# Fitting a nanobody to the hydrogen peroxide-inducible genes activator

How do you cover an oily surface without stranding the polar groups scattered across it? This site on the hydrogen peroxide-inducible genes activator, from Pseudomonadota, posed that problem, with leucines, alanines and a phenylalanine lying among arginines, a glutamine and a histidine. Structures and outcomes alike were computed, not measured.

Target sequence: MTTLNLGNLATFRLVVQRGSFSAAADALGISQPAVSLQVRQLEQFLQTRLLERTGRGIKATAAGMALLAHSGRSIGR

Starting nanobody: EVQLVESGGGLVQTGDSLRLSCAASGSTSDISLMAWFRQAPGKQRELVARVIGESTIYYADFAKVRFTISRDTAKQTVYLQMSSLRPEDTAVYYCAVIDRYDLYWGQGTQVTVSS

Backbone model:
């Protein structure tokens, strides 16, 4: 069994940044199903939803935002 | 570049408690996940508990009642308080940390629970 590929976190970040799976897929040069699978694998590893559907597309959940925040220090940035 | 040092494992009897610690050191910058996994002989590694950020906590079903995860951000340390231990909790317990985009694993600490 393969463990989590940490490219999955980078893929998740890009989906959030671009607001869609297809835009992230284009930027990465891979298929949209591959992007979707990588995000799903990360969600399964962490046992939480990281994305949610909104009226305007895809956003990070609270857990997803916490994962992306890199919040060890909150000073001035 | 991140080093993880686990401690607190050992041989105990059914019903005992143990507290596991995992301290992250080295060139840490921005730890977004700290987690405990375990692997029993002949089984796959499974998530026990994890914290994302400072307060987004998950427990596996087997751990919900008996185990508590906590994080000390100032010390970059994660703890697993295990209570009411059972023989089926026997496993190597691994610390895992995400720092930026990198996943780091500890070398594991053995927990053995005798009947």
């Amino acid at each position: 069994m393969t463990t989590l590929n940490l490219g999955n976190l980078a893929t998740f970040r890009l989906v959030v940044q671009r607001g869609s799976f297809s835009a992230a897929a284009d930027a990465l040069g891979i298929s949209q199903p591959a992007v979707s699978l990588q995000v799903r694998q990360l969600e399964q590893f962490l046992q939480t939803r990281l994305l949610e559907r909104t009226g305007r597309g895809i956003k990070a959940t609270a857990a997803g935002m916490a994962l992306l925040a890199h919040s060890g220090r909150s000073i001035g940035r | 570049e991140v080093q993880l040092v686990e401690s607190g494992g050992g041989l105990v009897q059914t019903g005992d408690s143990l507290r596991l610690s995992c301290a992250a050191s080295g060139s840490t910058s921005d730890i977004s996940l700290m987690a405990w996994f375990r692997q029993a002989p002949g089984k796959q590694r499974e998530l026990v508990a994890r914290v994302i950020g400072e307060s987004t906590i998950y427990y596996a079903d087997f751990a919900k009642v008996r185990f508590t995860i906590s994080r000390d951000t100032a010390k970059q340390t994660v703890y697993l308080q295990m209570s009411s231990l059972r023989p089926e909790d026997t496993a190597v317990y691994y610390c895992a940390v995400i720092d930026r985009y990198d996943l780091y694993w500890g070398q594991g600490t053995q927990v053995t629970v005798s009947s």

Residues are numbered sequentially along each chain, not by an antibody scheme. Every mutation was made in the nanobody, on the best design so far.

## 1. Y58F+L103E

The predicted consequence of Y58F+L103E was much weaker binding. Y58 had rested against target Q47, and L103, in CDR3, against target F45. The mutant found no reliable pose. A carboxylate is a poor partner for a phenyl face, though the two mutations could not be separated.

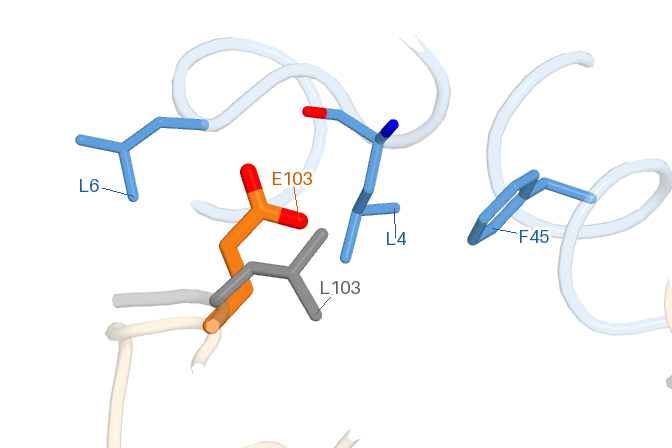
L103E near target L4, L6 and F45, with the old side chain gray, the new one orange and target residues blue. Here and below, any dashes link polar atoms that lie close in one sampled model; some don't hold up in repeat predictions, and the text doesn't count them.

## 2. S32V+L103W

S32V+L103W was flagged as probably far looser than the starting design. S32, in CDR1, had touched target L67, while L103 met target F45. Both replacements were larger and hydrophobic, yet no convincing complex emerged. Either might have been a poor fit.

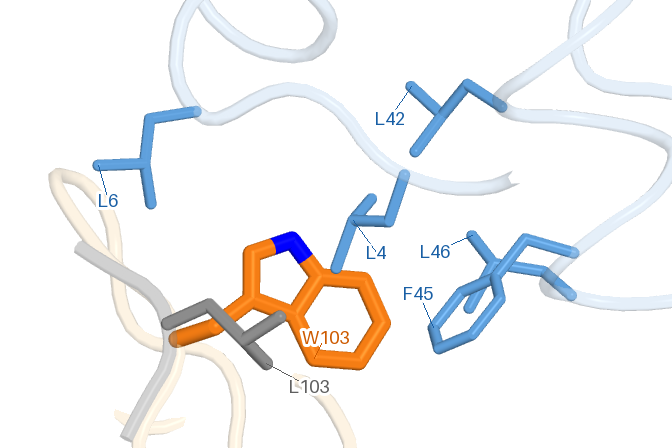
L103W near target L4, L6, F45 and L46.

## 3. R100Y

The modelled interaction with the R100Y mutant was essentially unaffected. The CDR3 arginine had only grazed target L9 and H70, whereas tyrosine lay against target S71 and G72. Those small residues perhaps offered a ring little to bury. R100 stayed.

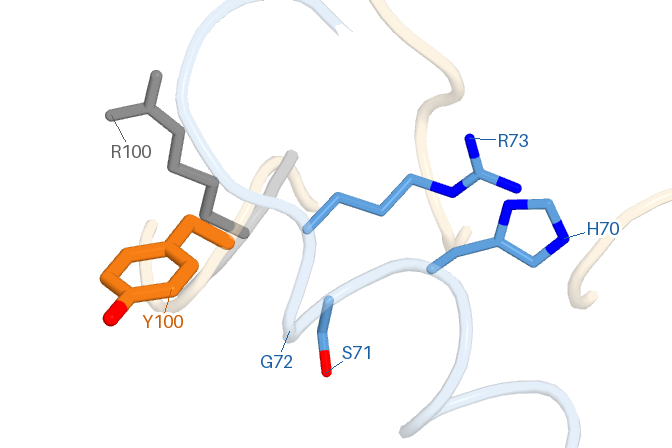
R100Y beside target H70, S71, G72 and R73.

## 4. L33R+L103Y

The L33R+L103Y mutant was predicted to bind far less tightly than the starting design. Its two leucines had covered target L46 and F45, respectively, and without them no dependable pose appeared. Burying a charge or a hydroxyl on this oily patch could each have been costly.

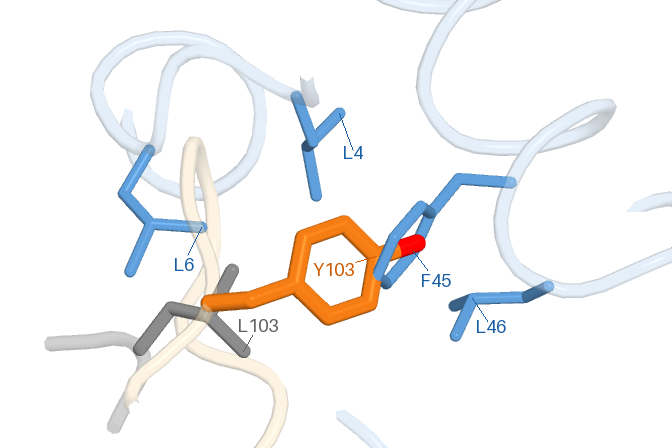
L103Y, laid onto the earlier pose, near target L4, F45 and L46.

## 5. Y101L

With Y101L, predicted binding improved. The CDR3 tyrosine had packed against target L9 and A10 and hydrogen-bonded to R13. Leucine gave up that bond and nestled against L9 and R13, suggesting that a compact aliphatic shape mattered more here. This became the best design so far.

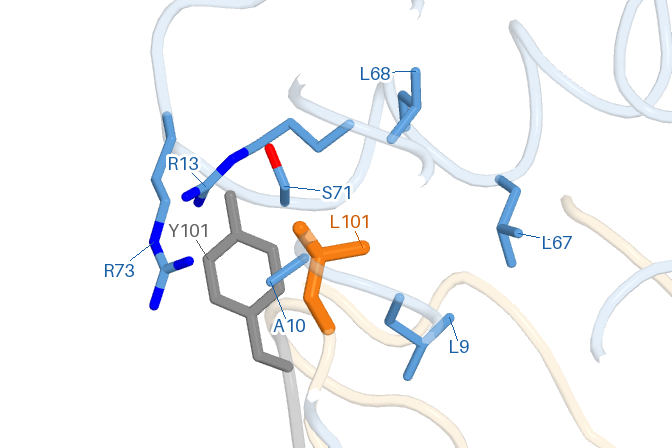
Y101L among target L9, A10, R13 and L67.

## 6. Y58D

For Y58D, expected binding was much weaker than that of the best design so far. The tyrosine had lain against target Q47, and with aspartate the model could not settle on a pose. A short, charged side chain probably could not replace the ring's broad surface.

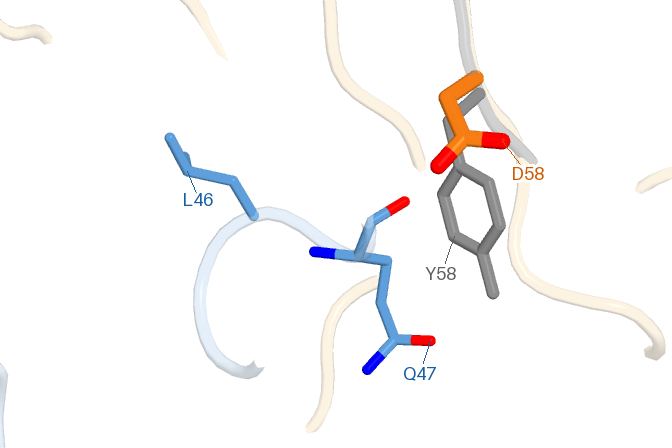
Y58D, laid onto the earlier pose, beside target L46 and Q47.

## 7. S32V

S32V by itself sharply weakened predicted binding. In the best design so far, S32 hydrogen-bonded to the backbone of target L67 and touched L67 and H70. Valine, whose side chain cannot hydrogen-bond, left no credible pose. Despite the neighboring leucine, this spot seemed to need a polar group.

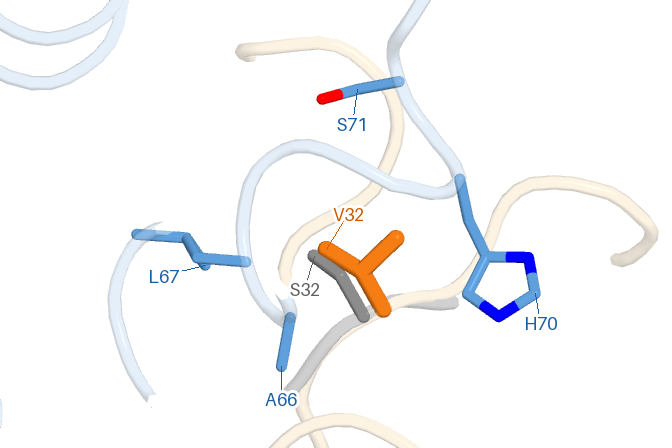
S32V near target A66, L67 and H70.

## 8. Y58N+D102N

Y58N+D102N came out as probably looser than the best design so far. N58 traded the ring's packing on target Q47 for a hydrogen bond to its backbone, while N102 touched target L6 as the aspartate had. Losing the ring was the likelier cause, though neither mutation was tested alone.

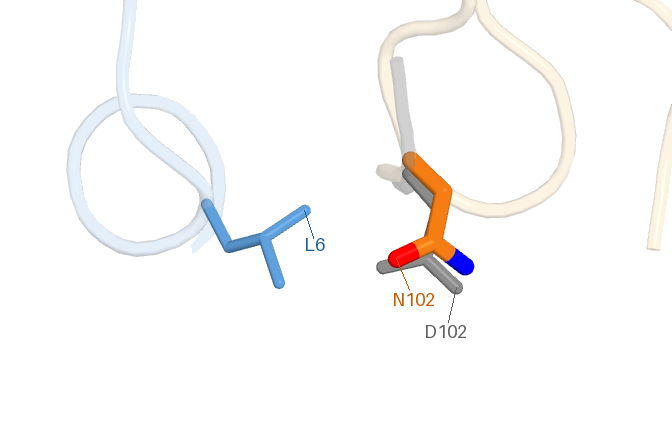
D102N beside target L6.

## 9. I31P

The computed interaction was unaffected by I31P. This CDR1 isoleucine had merely brushed target H70, and proline made no lasting contact, so there was apparently little to lose. I31 was kept.

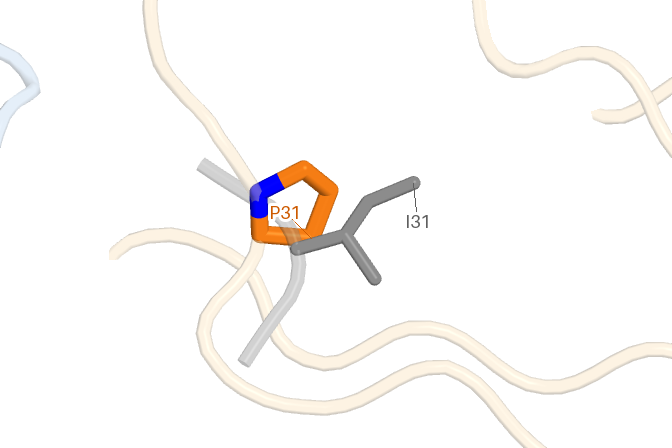
I31P, with no target residue close enough to draw.

## 10. L33R+L103N

The L33R+L103N complex was modelled as much less tight than the best design so far. L33 had covered target L46, and L103 had reached both L4 and F45. No trustworthy pose survived. Both mutations put polar groups against hydrophobic partners, so either could have been responsible.

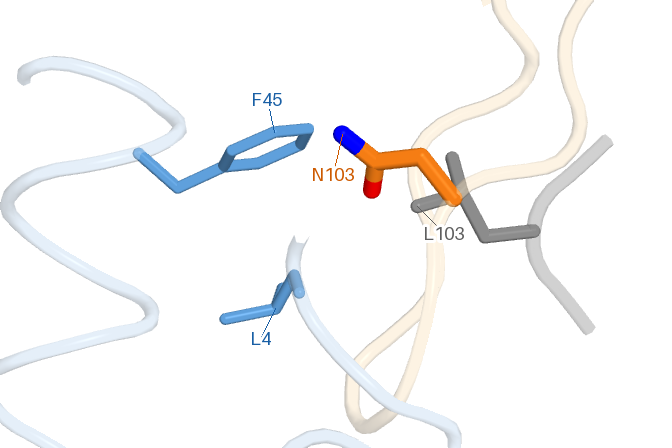
L103N, laid onto the earlier pose, near target L4 and F45.

## 11. T56D

As for T56D, predicted binding improved. Threonine and aspartate alike only skimmed target A63 from CDR2, so the contacts did not explain the gain. D56 was carried forward alongside L101.

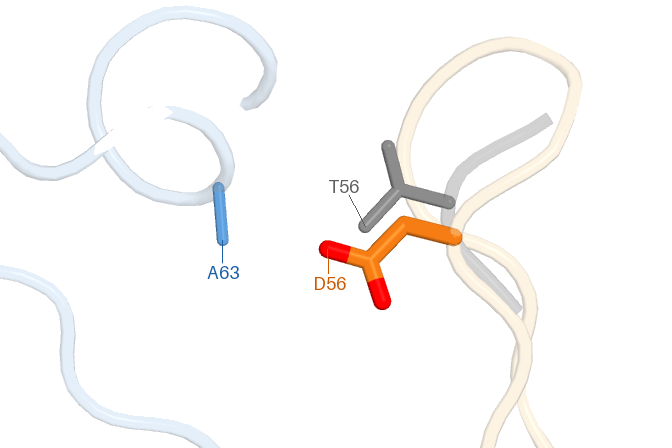
T56D near target A63.

## 12. L101F

For L101F, we expected weaker binding than with the best design so far. Leucine had touched target L9, R13 and L68, but phenylalanine kept only R13. Elsewhere, nanobody R50 lost its hydrogen bond to the target Q47 backbone. Like the original tyrosine, this ring seemed to fit less well than leucine.

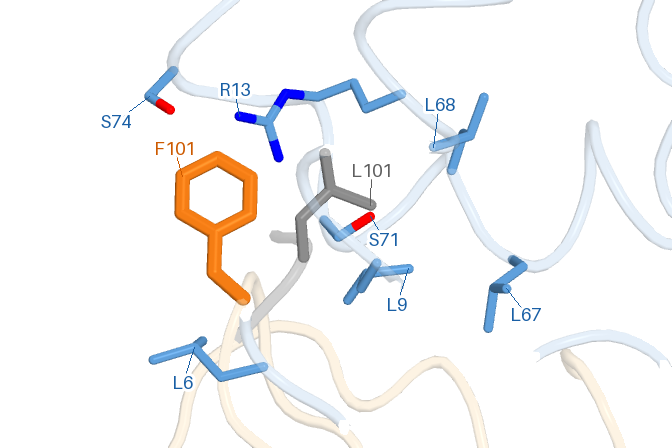
L101F among target L9, R13, L67 and L68.

## 13. R50Y

R50Y brought a steep drop in predicted binding. This CDR2 arginine had hydrogen-bonded to the backbone of target L46 and Q47, and the mutant had no reliable pose. Arginine's flexible arm carries several donors suited to backbone carbonyls, an arrangement that tyrosine's single hydroxyl presumably could not reproduce.

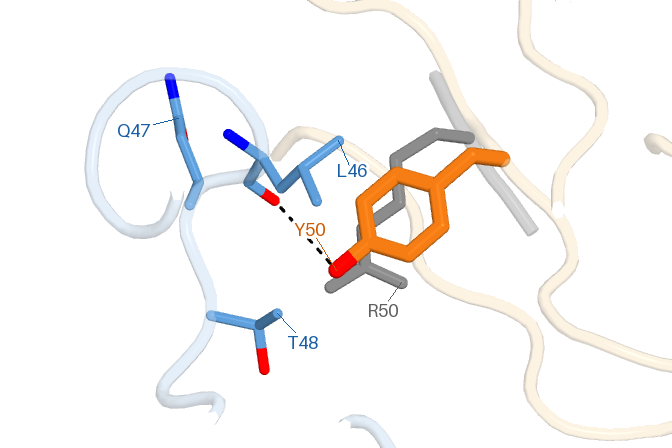
R50Y near target L46, Q47 and T48.

## 14. S29P+I52P

S29P+I52P registered as probably far looser than the best design so far. S29 had no persistent target contact, whereas I52 packed against target A66 and L67. No convincing complex formed in the model. Losing that packing was a plausible cause, but either proline could have distorted its loop.

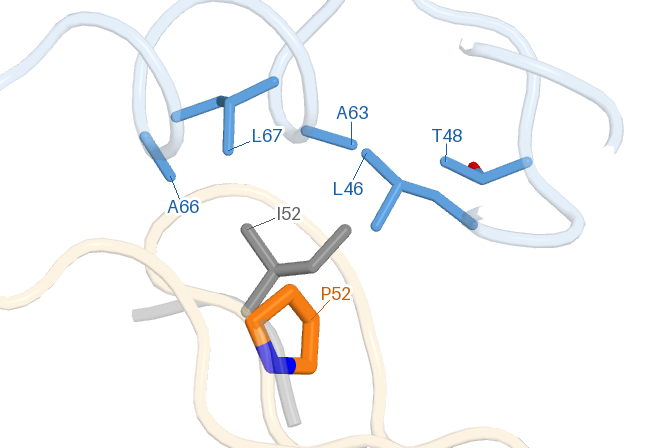
I52P, laid onto the earlier pose, near target A63, A66 and L67.

## 15. S32N+L33M

The predicted interaction benefited from S32N+L33M. N32 kept serine's hydrogen bond to the target L67 backbone and added one to the A66 backbone. M33 still covered target L46, and nanobody L103 picked up contact with target L4. The amide's longer reach may have helped, but the credit belonged to the pair, and both were carried forward.

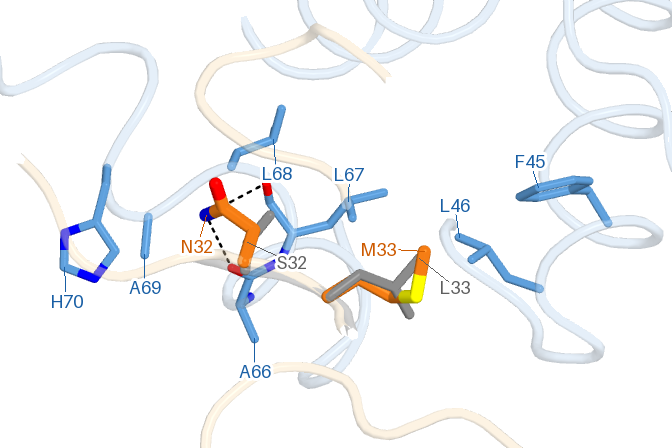
S32N+L33M near target L46, A66 and L67.

## 16. M33L+I98S

The M33L+I98S mutant was computed to bind far less tightly than the best design so far. Position 33 still touched target L46, but where I98 had packed against target L9 and L67, serine barely reached L9. Nanobody L101 also lost L9, and a new hydrogen bond from the R100 backbone to target R13 did not compensate. Since leucine had served at 33 before, I98S was the stronger suspect.

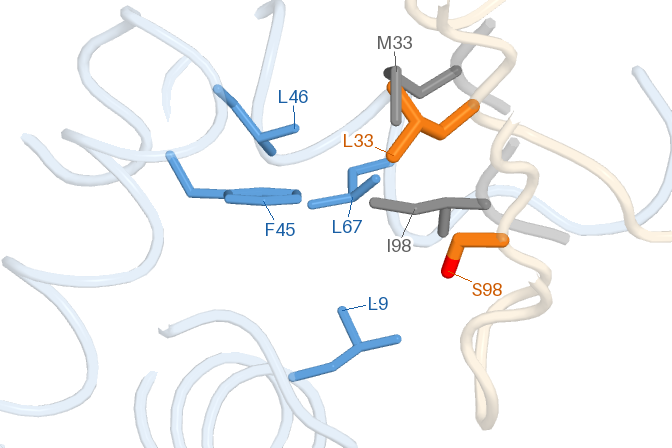
M33L+I98S near target L9, L46 and L67.

## 17. Y58W

With Y58W, predicted binding was about unchanged. Tyrosine had by now both packed against and hydrogen-bonded to target Q47, and tryptophan kept only the packing. Together with the aspartate and asparagine mutants, this suggested that a broad ring mattered more than the bond. Y58 stayed.

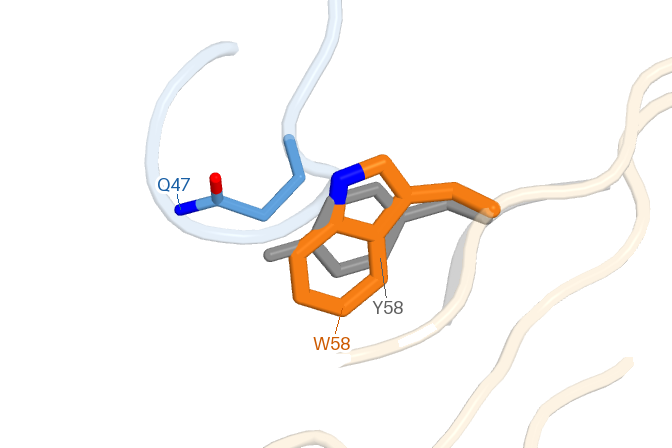
Y58W beside target Q47.

## 18. N32V+I98L

For N32V+I98L, expected binding fell far below that of the best design so far. N32 had bonded to the backbone of target A66 and L67, and I98 had packed against target L9 and L67. The mutant gave no dependable pose. Valine at 32 had already been damaging alone, so this said little about leucine at 98.

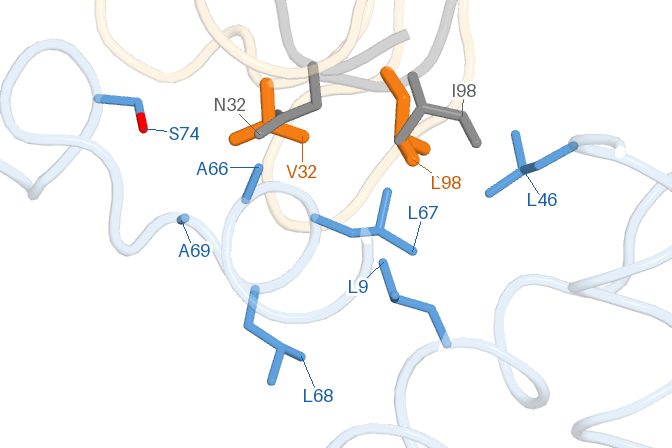
N32V+I98L near target L9, A66 and L67.

## What this target wants

The best design overall came from mutant 15 and carried S32N+L33M+T56D+Y101L. It was predicted to bind far better than the starting nanobody, although its modelled interface was only moderately certain.

Final nanobody: EVQLVESGGGLVQTGDSLRLSCAASGSTSDINMMAWFRQAPGKQRELVARVIGESDIYYADFAKVRFTISRDTAKQTVYLQMSSLRPEDTAVYYCAVIDRLDLYWGQGTQVTVSS

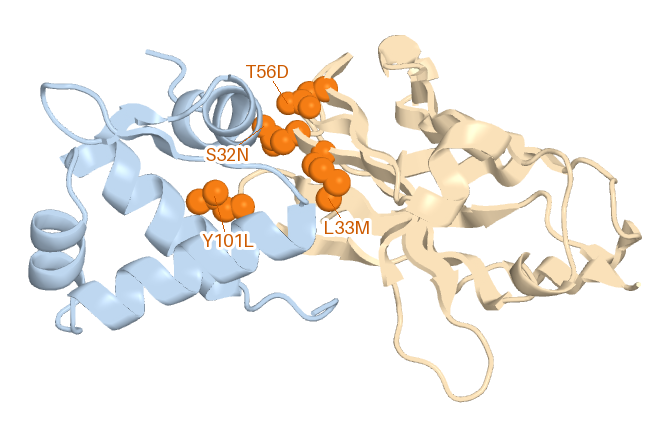
The final complex, with the target pale blue, the nanobody pale orange and side chains that differ from the start as orange spheres.

The predictions favored hydrophobic, mostly aliphatic side chains over the target's oily patches: M33 on target L46, I52 on L46, A63 and A66, I98 on L9 and L67, and L103 on L4 and F45. At 101, facing target L9 and R13, leucine beat both rings tried. Framework residues F37 and W105 also covered target F45, but were never varied.

Where the target offered its backbone, the predictions favored hydrogen-bond donors: N32 for target A66 and L67, and R50 for L46 and Q47. Position 58 did best with tyrosine or tryptophan against target Q47. Aspartate was preferred to threonine at 56 for no clear reason, while 31 and 100 each tolerated a substitution.

The predictions argued against valine at 32, tyrosine at 50, aspartate at 58 and aromatics at 101. Arginine at 33, proline at 29 or 52, serine at 98 and replacements for L103 also looked risky, though they were only tried in pairs.